Editing a nanobody against an MmcQ/YjbR family DNA-binding protein

Target, from Alphaproteobacteria: MTRDEFRTLALSFAGTTQAPHFDRTAFKAKRIFATLAADGRSANLLLTPEEQEFFSAVNPAGFRRLANKWGDQGWTCATLADVDAGLMRDVLAKAWHLASPSKPVRPRRK

Starting nanobody: QVQLVESGGGLVQAGGSLRLSCAASGSLSGAIFAGWYRQAPGKQRELVAAILSAGRLFYADSVKGRFTLSRDNAKNTVYLQMNSLKPEDTAVYYCNVHGDRPYWGQGTQVTVSS

Structure prediction before any mutation:
């Protein structure tokens, strides 16, 4: 999918706003659940380690864990060109749910 | 709160068939994905088959053409039809459903004798 398709899809989830986040664009509900790279080729997604395992198994070309402590805790990098809109919607729904207001998800440190 | 009840495991000879069922006590209508993992002794668990909300199906390469995943939304049940079973399919099979949070079944043993 394209960067514009990703942006539109991320913003379709209730209560989601976008804002600059360092050199990326962040998508936030109660907390940030996705960021879009400045070049528009990749996005980072808030997932649990179990969800990271699942989506990486389903599409190993499209998803990889971040090579840092954030990735160890479930943050996952998606290559937008290798992920179709249907799959990305399922991933973003999980990320948005983790960031939703029924109970605060504690922020991860860098 | 959703409970998952697995059934259909057991002992079968190589080349045989089993059908696993995973019945949910509550609605799965909001589920993002549902499927089956397996774990053999001393090995990491692996995703075997899954169905996502848009009906997309995934199968591990080791089971393609032999296993068929299906979902009955009216019964809140996911099925795994396992044909042409091999001794290497021996494992504990776990149903996993992700809706508002992850739900896991208790696991059902599948043993394929040579």
């Amino acid at each position: 999918m394209t960067r514009d398709e990703f942006r539109t899809l991320a913003l379709s989830f209730a209560g989601t706003t976008q804002a600059p986040h360092f050199d990326r664009t962040a998508f936030k509900a109660k907390r940030i659940f996705a960021t879009l790279a400045a070049d528009g080729r990749s996005a980072n997604l808030l997932l649990t380690p179990e969800e990271q395992e699942f989506f990486s198994a389903v599409n190993p070309a499209g998803f990889r864990r971040l090579a840092n402590k954030w990735g160890d805790q479930g943050w996952t990098c998606a290559t937008l060109a290798d992920v179709d809109a249907g799959l990305m919607r399922d991933v973003l729904a999980k990320a948005w749910h983790l960031a939703s207001p029924s109970k605060p998800v504690r922020p991860r440190r860098k | 709160q959703v409970q998952l009840v697995e059934s259909g495991g057991g002992l079968v000879q190589a080349g045989g068939s089993l059908r696993l069922s995973c019945a949910a006590s509550g609605s799965l209508s909001g589920a993002i994905f549902a499927g089956w993992y397996r774990q053999a002794p001393g090995k990491q668990r692996e995703l075997v088959a899954a169905i996502l909300s848009a009906g997309r199906l995934f199968y591990a390469d080791s089971v393609k053409g032999r296993f068929t995943l299906s979902r009955d939304n009216a019964k809140n049940t996911v099925y795994l039809q396992m044909n042409s079973l091999k001794p290497e399919d021996t494992a504990v099979y776990y149903c996993n459903v992700h809706g508002d949070r992850p739900y896991w079944g208790q696991g059902t043993q599948v043993t394929v004798s040579s």

The site is mostly helical, with a hydrophobic patch of target Phe54, Phe55, Ala57 and Val58 among charged residues. Binder Phe33, Leu47, Ala50, Leu52 and Phe58 cover the patch, while binder Arg45 and Arg56 form salt bridges with target Glu53 and Asp84, respectively.

All structures and binding effects here are computed, not measured. Edits always refer to the binder, and numbering is sequential along each chain, without an antibody scheme. Each mutant is made from and compared with the baseline, the best design so far.

1. Q: What does p.Phe33Leu do in CDR1? A: It is predicted to boost binding and becomes the baseline. Leucine keeps the ring's contacts with target Phe54 and Phe55 and adds target Asp90. Binder Tyr37 and Arg45 now rest against target Glu53, binder Leu52 trades target Asp90 for Val58, and binder Ile32 leaves target Lys94. A smaller side chain may let the surfaces settle together.

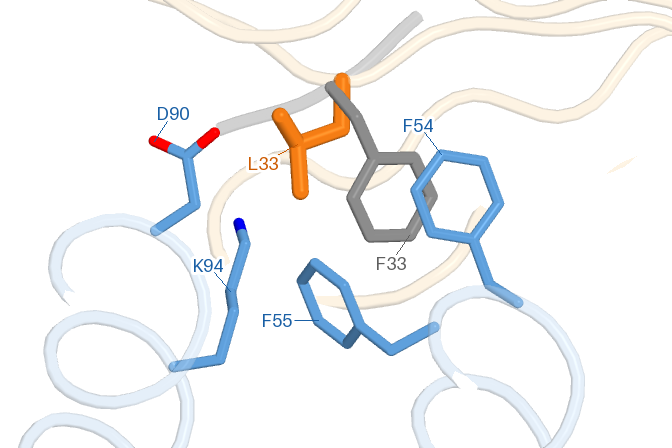
The p.Phe33Leu edit, with the old side chain gray, the new one orange, and target Phe54, Phe55, Asp90 and Lys94 blue. Dashes in these pictures mark polar contacts in a single prediction; the text follows the consensus of the predictions, so the two can differ.

2. Q: How does p.Leu33Glu/p.Leu52Glu/p.Gly99Ala fare? A: Predicted affinity decreases sharply, and the binder cannot be placed reliably. Both leucines lay against target Phe54, and binder Gly99 made a backbone hydrogen bond to target Lys94. Carboxylates probably suit a hydrophobic patch beside target Asp90 poorly, though no edit is isolated.

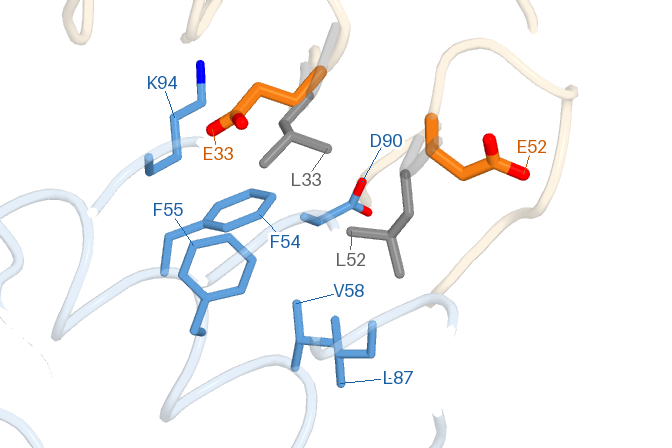
The p.Leu33Glu/p.Leu52Glu edits laid onto the earlier pose, with target Phe54, Val58 and Asp90.

3. Q: What about p.Leu33Asn/p.Leu52Pro/p.Arg101Ser? A: This mutant is predicted to bind much more weakly. Binder Asn33 and Pro52 still cover the patch, and Asn33 hydrogen-bonds to target Asp90, but binder Ser53 loses its backbone bond to that aspartate. Packing against target Glu53 also goes, while binder position 101 has no lasting contact either way. Proline may distort CDR2, although the edits' effects cannot be separated here.

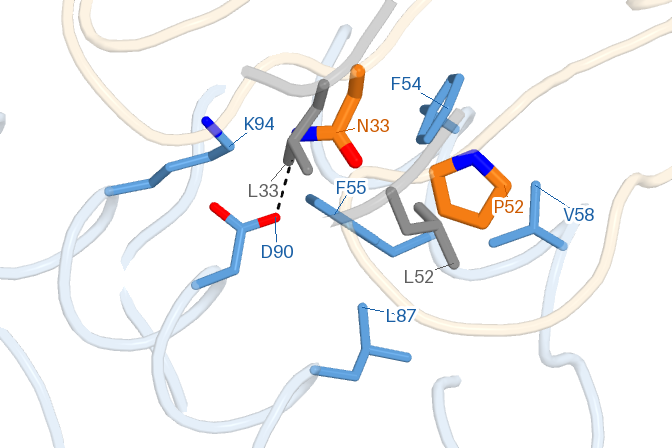
The p.Leu33Asn/p.Leu52Pro edits with target Phe54, Phe55, Val58 and Asp90.

4. Q: What does p.Leu33Asn do alone? A: Predicted affinity is about unchanged, and the baseline keeps leucine. Asparagine touches target Phe54 but not Phe55 or Asp90. New contacts may compensate, including a backbone hydrogen bond from binder Ala31 to target Lys94. Asparagine alone therefore does not explain the previous result.

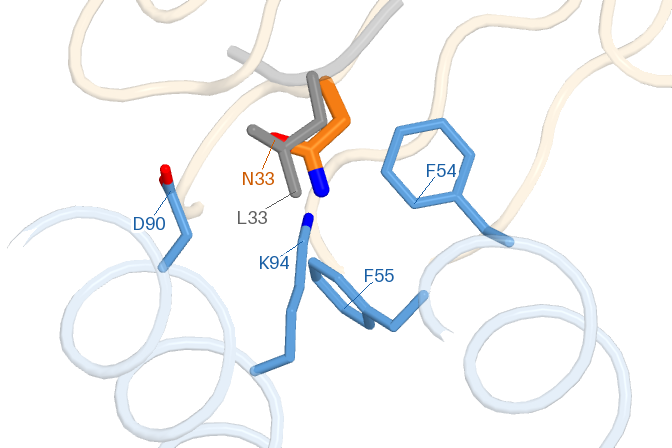
The p.Leu33Asn edit with target Phe54, Phe55, Asp90 and Lys94.

5. Q: What follows from p.Leu33Asn/p.Leu52Met/p.His98Gly? A: The modelled interaction gets weaker. Methionine keeps leucine's contacts and adds target Asp90, but binder Ser53 again loses its backbone bond there. Glycine in CDR3 retains the backbone bond to target Lys94 but gives up histidine's contact with target Phe54. Either loss could contribute.

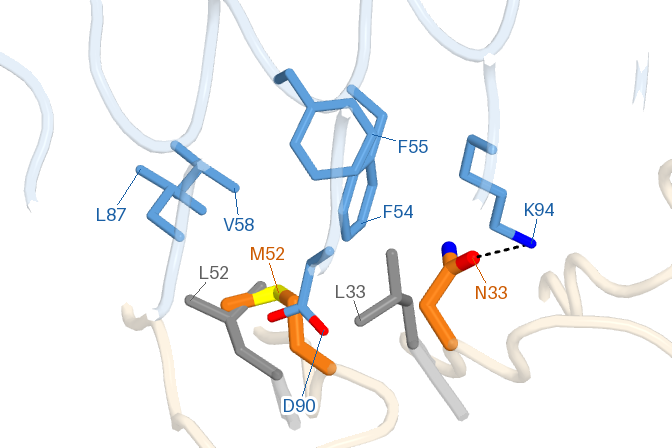
The p.Leu33Asn/p.Leu52Met edits with target Phe54, Val58, Asp90 and Lys94.

6. Q: How does p.His98Gln compare? A: It is expected to help and joins the baseline. Like histidine, glutamine lies against target Phe54 and bonds through its backbone to target Lys94. Binder Ala31 gains a backbone bond to that lysine, while binder Arg45 loses packing against target Glu53. These contacts do not clearly explain the gain.

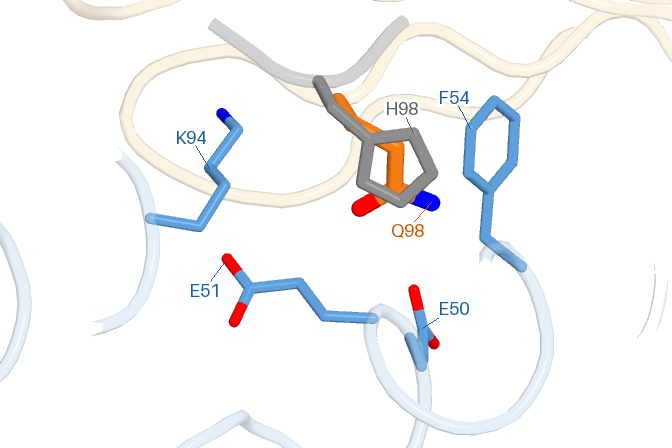
The p.His98Gln edit with target Glu50, Glu51, Phe54 and Lys94.

7. Q: What happens with p.Gln98Glu? A: It is predicted to diminish binding greatly. The backbone bond to target Lys94 survives, but the side chain leaves target Phe54 and puts a negative charge near target Glu51. Since glutamate and glutamine have similar shapes, repulsion is the likely cause.

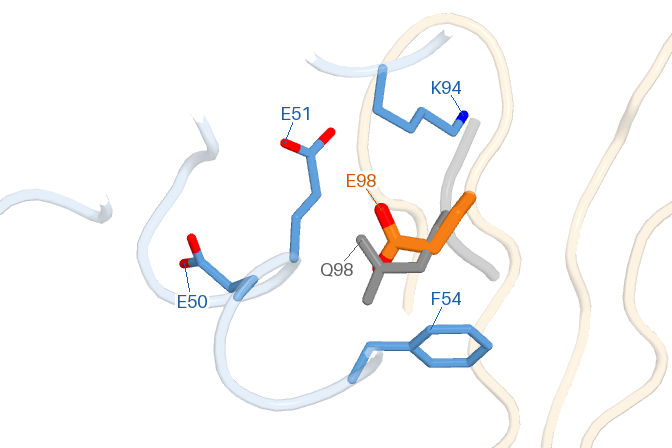
The p.Gln98Glu edit with target Glu50, Glu51, Phe54 and Lys94.

8. Q: What is the effect of p.Leu33Phe/p.Ser53Arg/p.Arg101Leu? A: The modelled interaction gets far weaker. Binder Ser53 held target Asp90 through side-chain and backbone hydrogen bonds, whereas arginine finds no stable partner. The restored phenylalanine touches only target Phe54, and binder position 101 stays unengaged. Losing the serine bonds and adding bulk at binder position 33 may both matter.

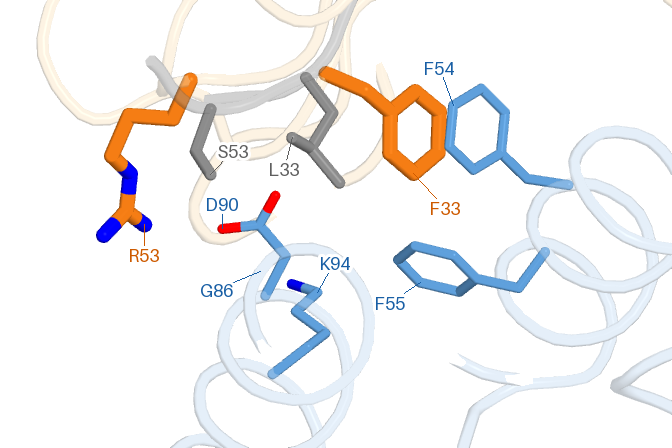
The p.Leu33Phe/p.Ser53Arg edits with target Phe54, Phe55, Gly86 and Asp90.

9. Q: How does p.Phe58Trp/p.Gln98Phe/p.Pro102Val fare? A: Predicted affinity increases, and all three edits enter the baseline. Tryptophan in CDR2 still covers target Ala57 and Val58 and adds a hydrogen bond to the latter's backbone, which a phenylalanine ring cannot donate. Binder Phe98 keeps glutamine's contacts and extends across target Glu50 and Glu51 without bringing a charge. Valine, like proline, touches target Glu50. The credit belongs to the combination.

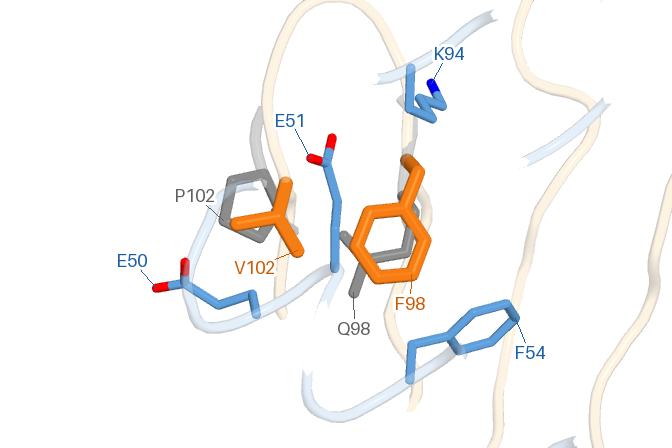
The p.Gln98Phe/p.Pro102Val edits with target Glu50, Glu51, Phe54 and Lys94.

10. Q: What does p.Ala34Ser do? A: Predicted binding stays about level, so alanine remains. Both residues only graze target Phe54, apparently leaving the added hydroxyl little to do.

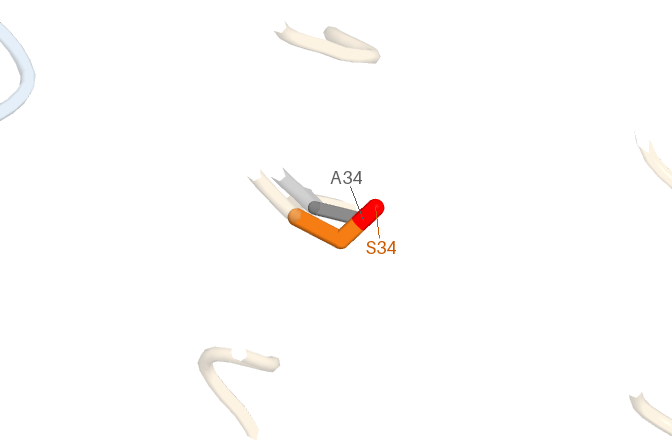
The p.Ala34Ser edit, with no target residue near enough to draw.

11. Q: What about p.Ser53Leu? A: It is expected to hurt. Leucine keeps the backbone bond to target Asp90 but replaces serine's side-chain hydrogen bond with simple packing. A hydroxyl probably suits that carboxylate better than a hydrocarbon does.

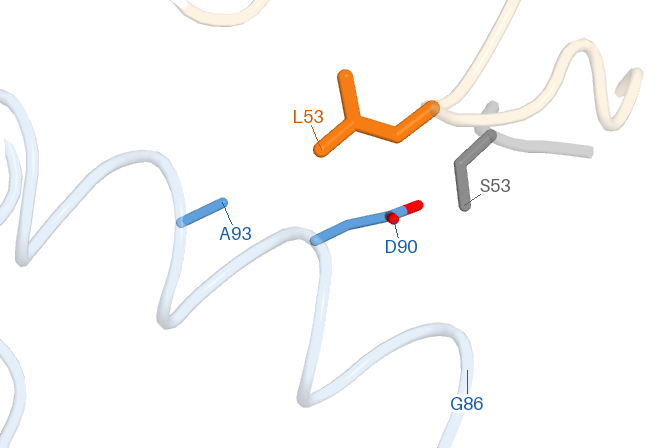
The p.Ser53Leu edit with target Gly86, Asp90 and Ala93.

12. Q: How does p.Arg56Asp compare? A: The mutant is predicted to bind more weakly. The salt bridge from CDR2 to target Asp84 disappears, and the new aspartate makes no lasting contact. This acidic part of the site appears to favor a positive partner.

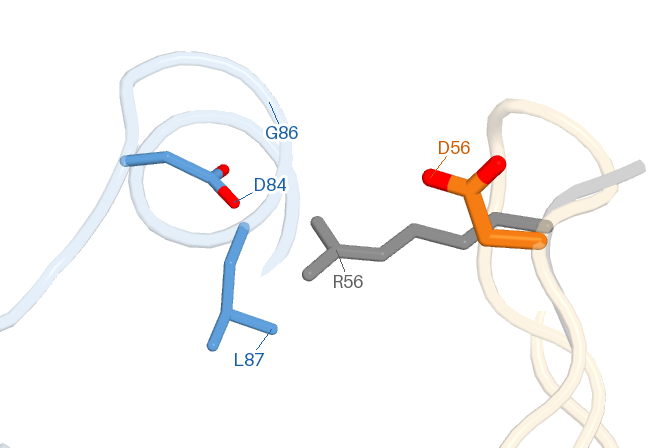
The p.Arg56Asp edit with target Asp84, Gly86 and Leu87.

13. Q: What happens with p.Leu33Tyr? A: Predicted affinity decreases steeply. Tyrosine touches target Phe54, Phe55, Asp90 and Lys94, as leucine does in this baseline, and adds a hydrogen bond to the target Asp90 backbone. The contacts alone do not explain the drop. Crowding by the ring would fit the earlier preference for leucine over phenylalanine and the tolerance of asparagine.

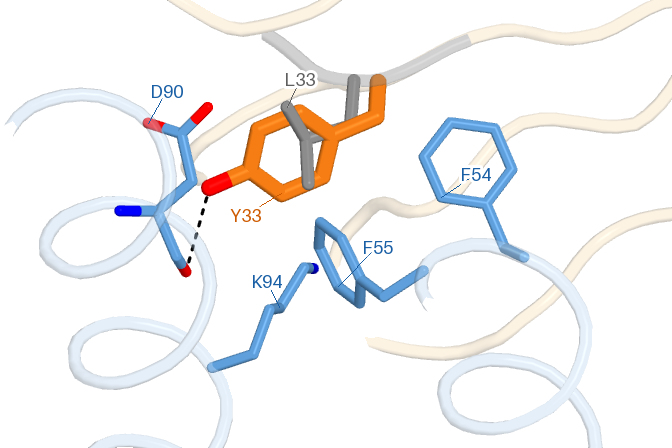
The p.Leu33Tyr edit with target Phe54, Phe55, Asp90 and Lys94.

14. Q: What is the effect of p.Gly35Ser? A: It is predicted to diminish binding. Either residue just brushes target Phe54, and binder Asp100 gains a backbone bond to target His97, so the contacts offer no clear cause. There may be little room for a side chain here.

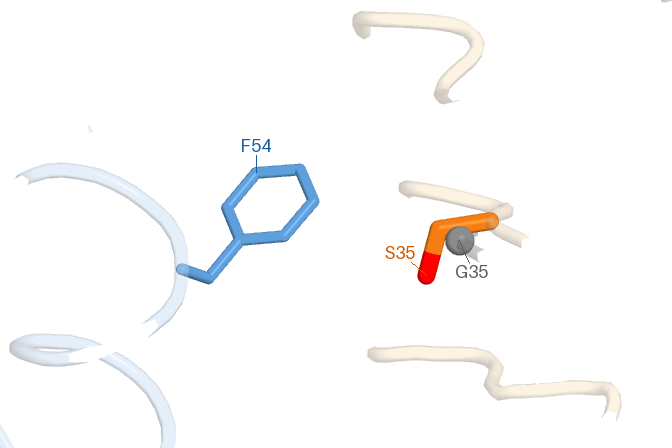
The p.Gly35Ser edit with target Phe54.

15. Q: What follows from p.Asp100Asn? A: The modelled interaction is about as strong as before, and the baseline stands. A glancing contact with target His97 becomes a backbone hydrogen bond. The charge at this CDR3 position seems to matter little.

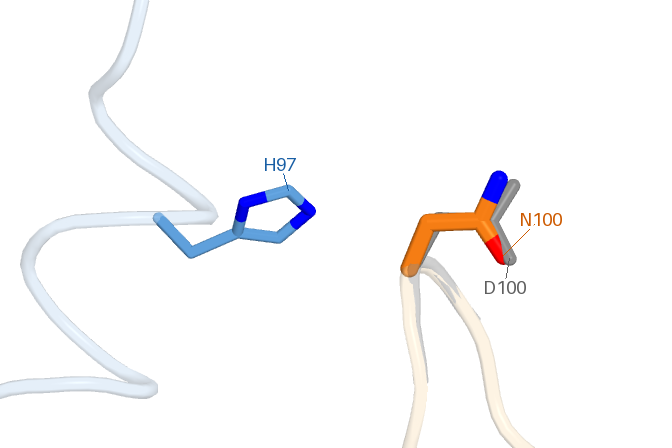
The p.Asp100Asn edit with target His97.

16. Q: What does p.Leu52Ala do? A: It is expected to hurt badly. Alanine loses leucine's hold on target Phe54 and Val58 and only skims target Asp90. The nanobody shifts, parting binder Tyr37 from target Glu53 and binder Leu47 from target Ala57, and breaking the hydrogen bond from binder Trp58. Leucine's hydrophobic bulk probably keeps the wider interface seated.

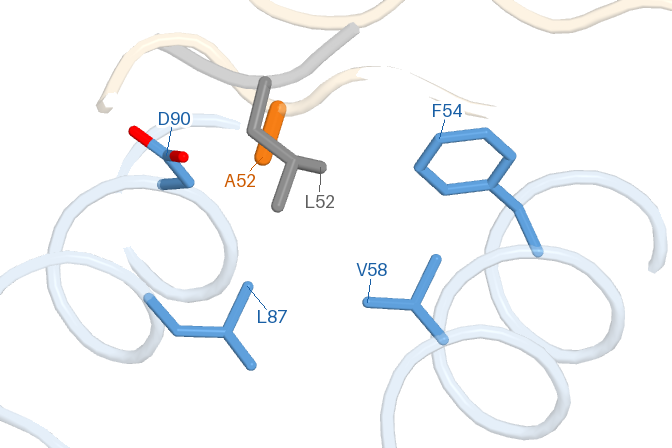
The p.Leu52Ala edit with target Phe54, Val58, Leu87 and Asp90.

The best design is mutant 9, which differs from the start by p.Phe33Leu/p.Phe58Trp/p.His98Phe/p.Pro102Val. It is predicted to bind far more tightly than the starting nanobody, and its interface is modelled with confidence.

Final sequence: QVQLVESGGGLVQAGGSLRLSCAASGSLSGAILAGWYRQAPGKQRELVAAILSAGRLWYADSVKGRFTLSRDNAKNTVYLQMNSLKPEDTAVYYCNVFGDRVYWGQGTQVTVSS

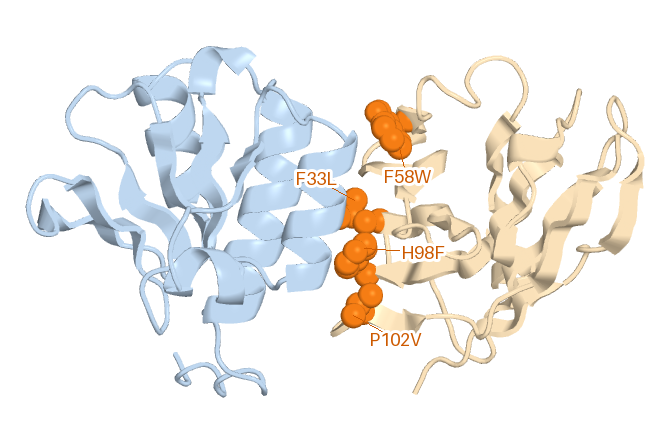
The final complex, with the target pale blue, the binder pale orange and side chains that differ from the start as orange spheres.

The predictions favor a binder that covers target Phe54, Phe55, Ala57 and Val58 with closely fitting hydrophobic side chains. Binder position 52 does best with leucine, and position 33 with a medium-sized residue such as leucine or asparagine. Binder Leu47 and Ala50 also line the patch, and binder Tyr37 and Arg45 meet target Glu53, though these four are never varied. Binder Trp58, Phe98 and Val102 are favored as a set.

Around the patch, the predictions favor a small hydrogen-bond donor at binder position 53 for target Asp90, a positive charge at binder position 56 for target Asp84, and an uncharged side chain at binder position 98, whose backbone joins that of Gly99 in holding target Lys94. On the binder, they argue against aromatic rings at 33, serine in place of Gly35, trimming Leu52, losing the Ser53 hydroxyl, and acidic residues at 56 or 98.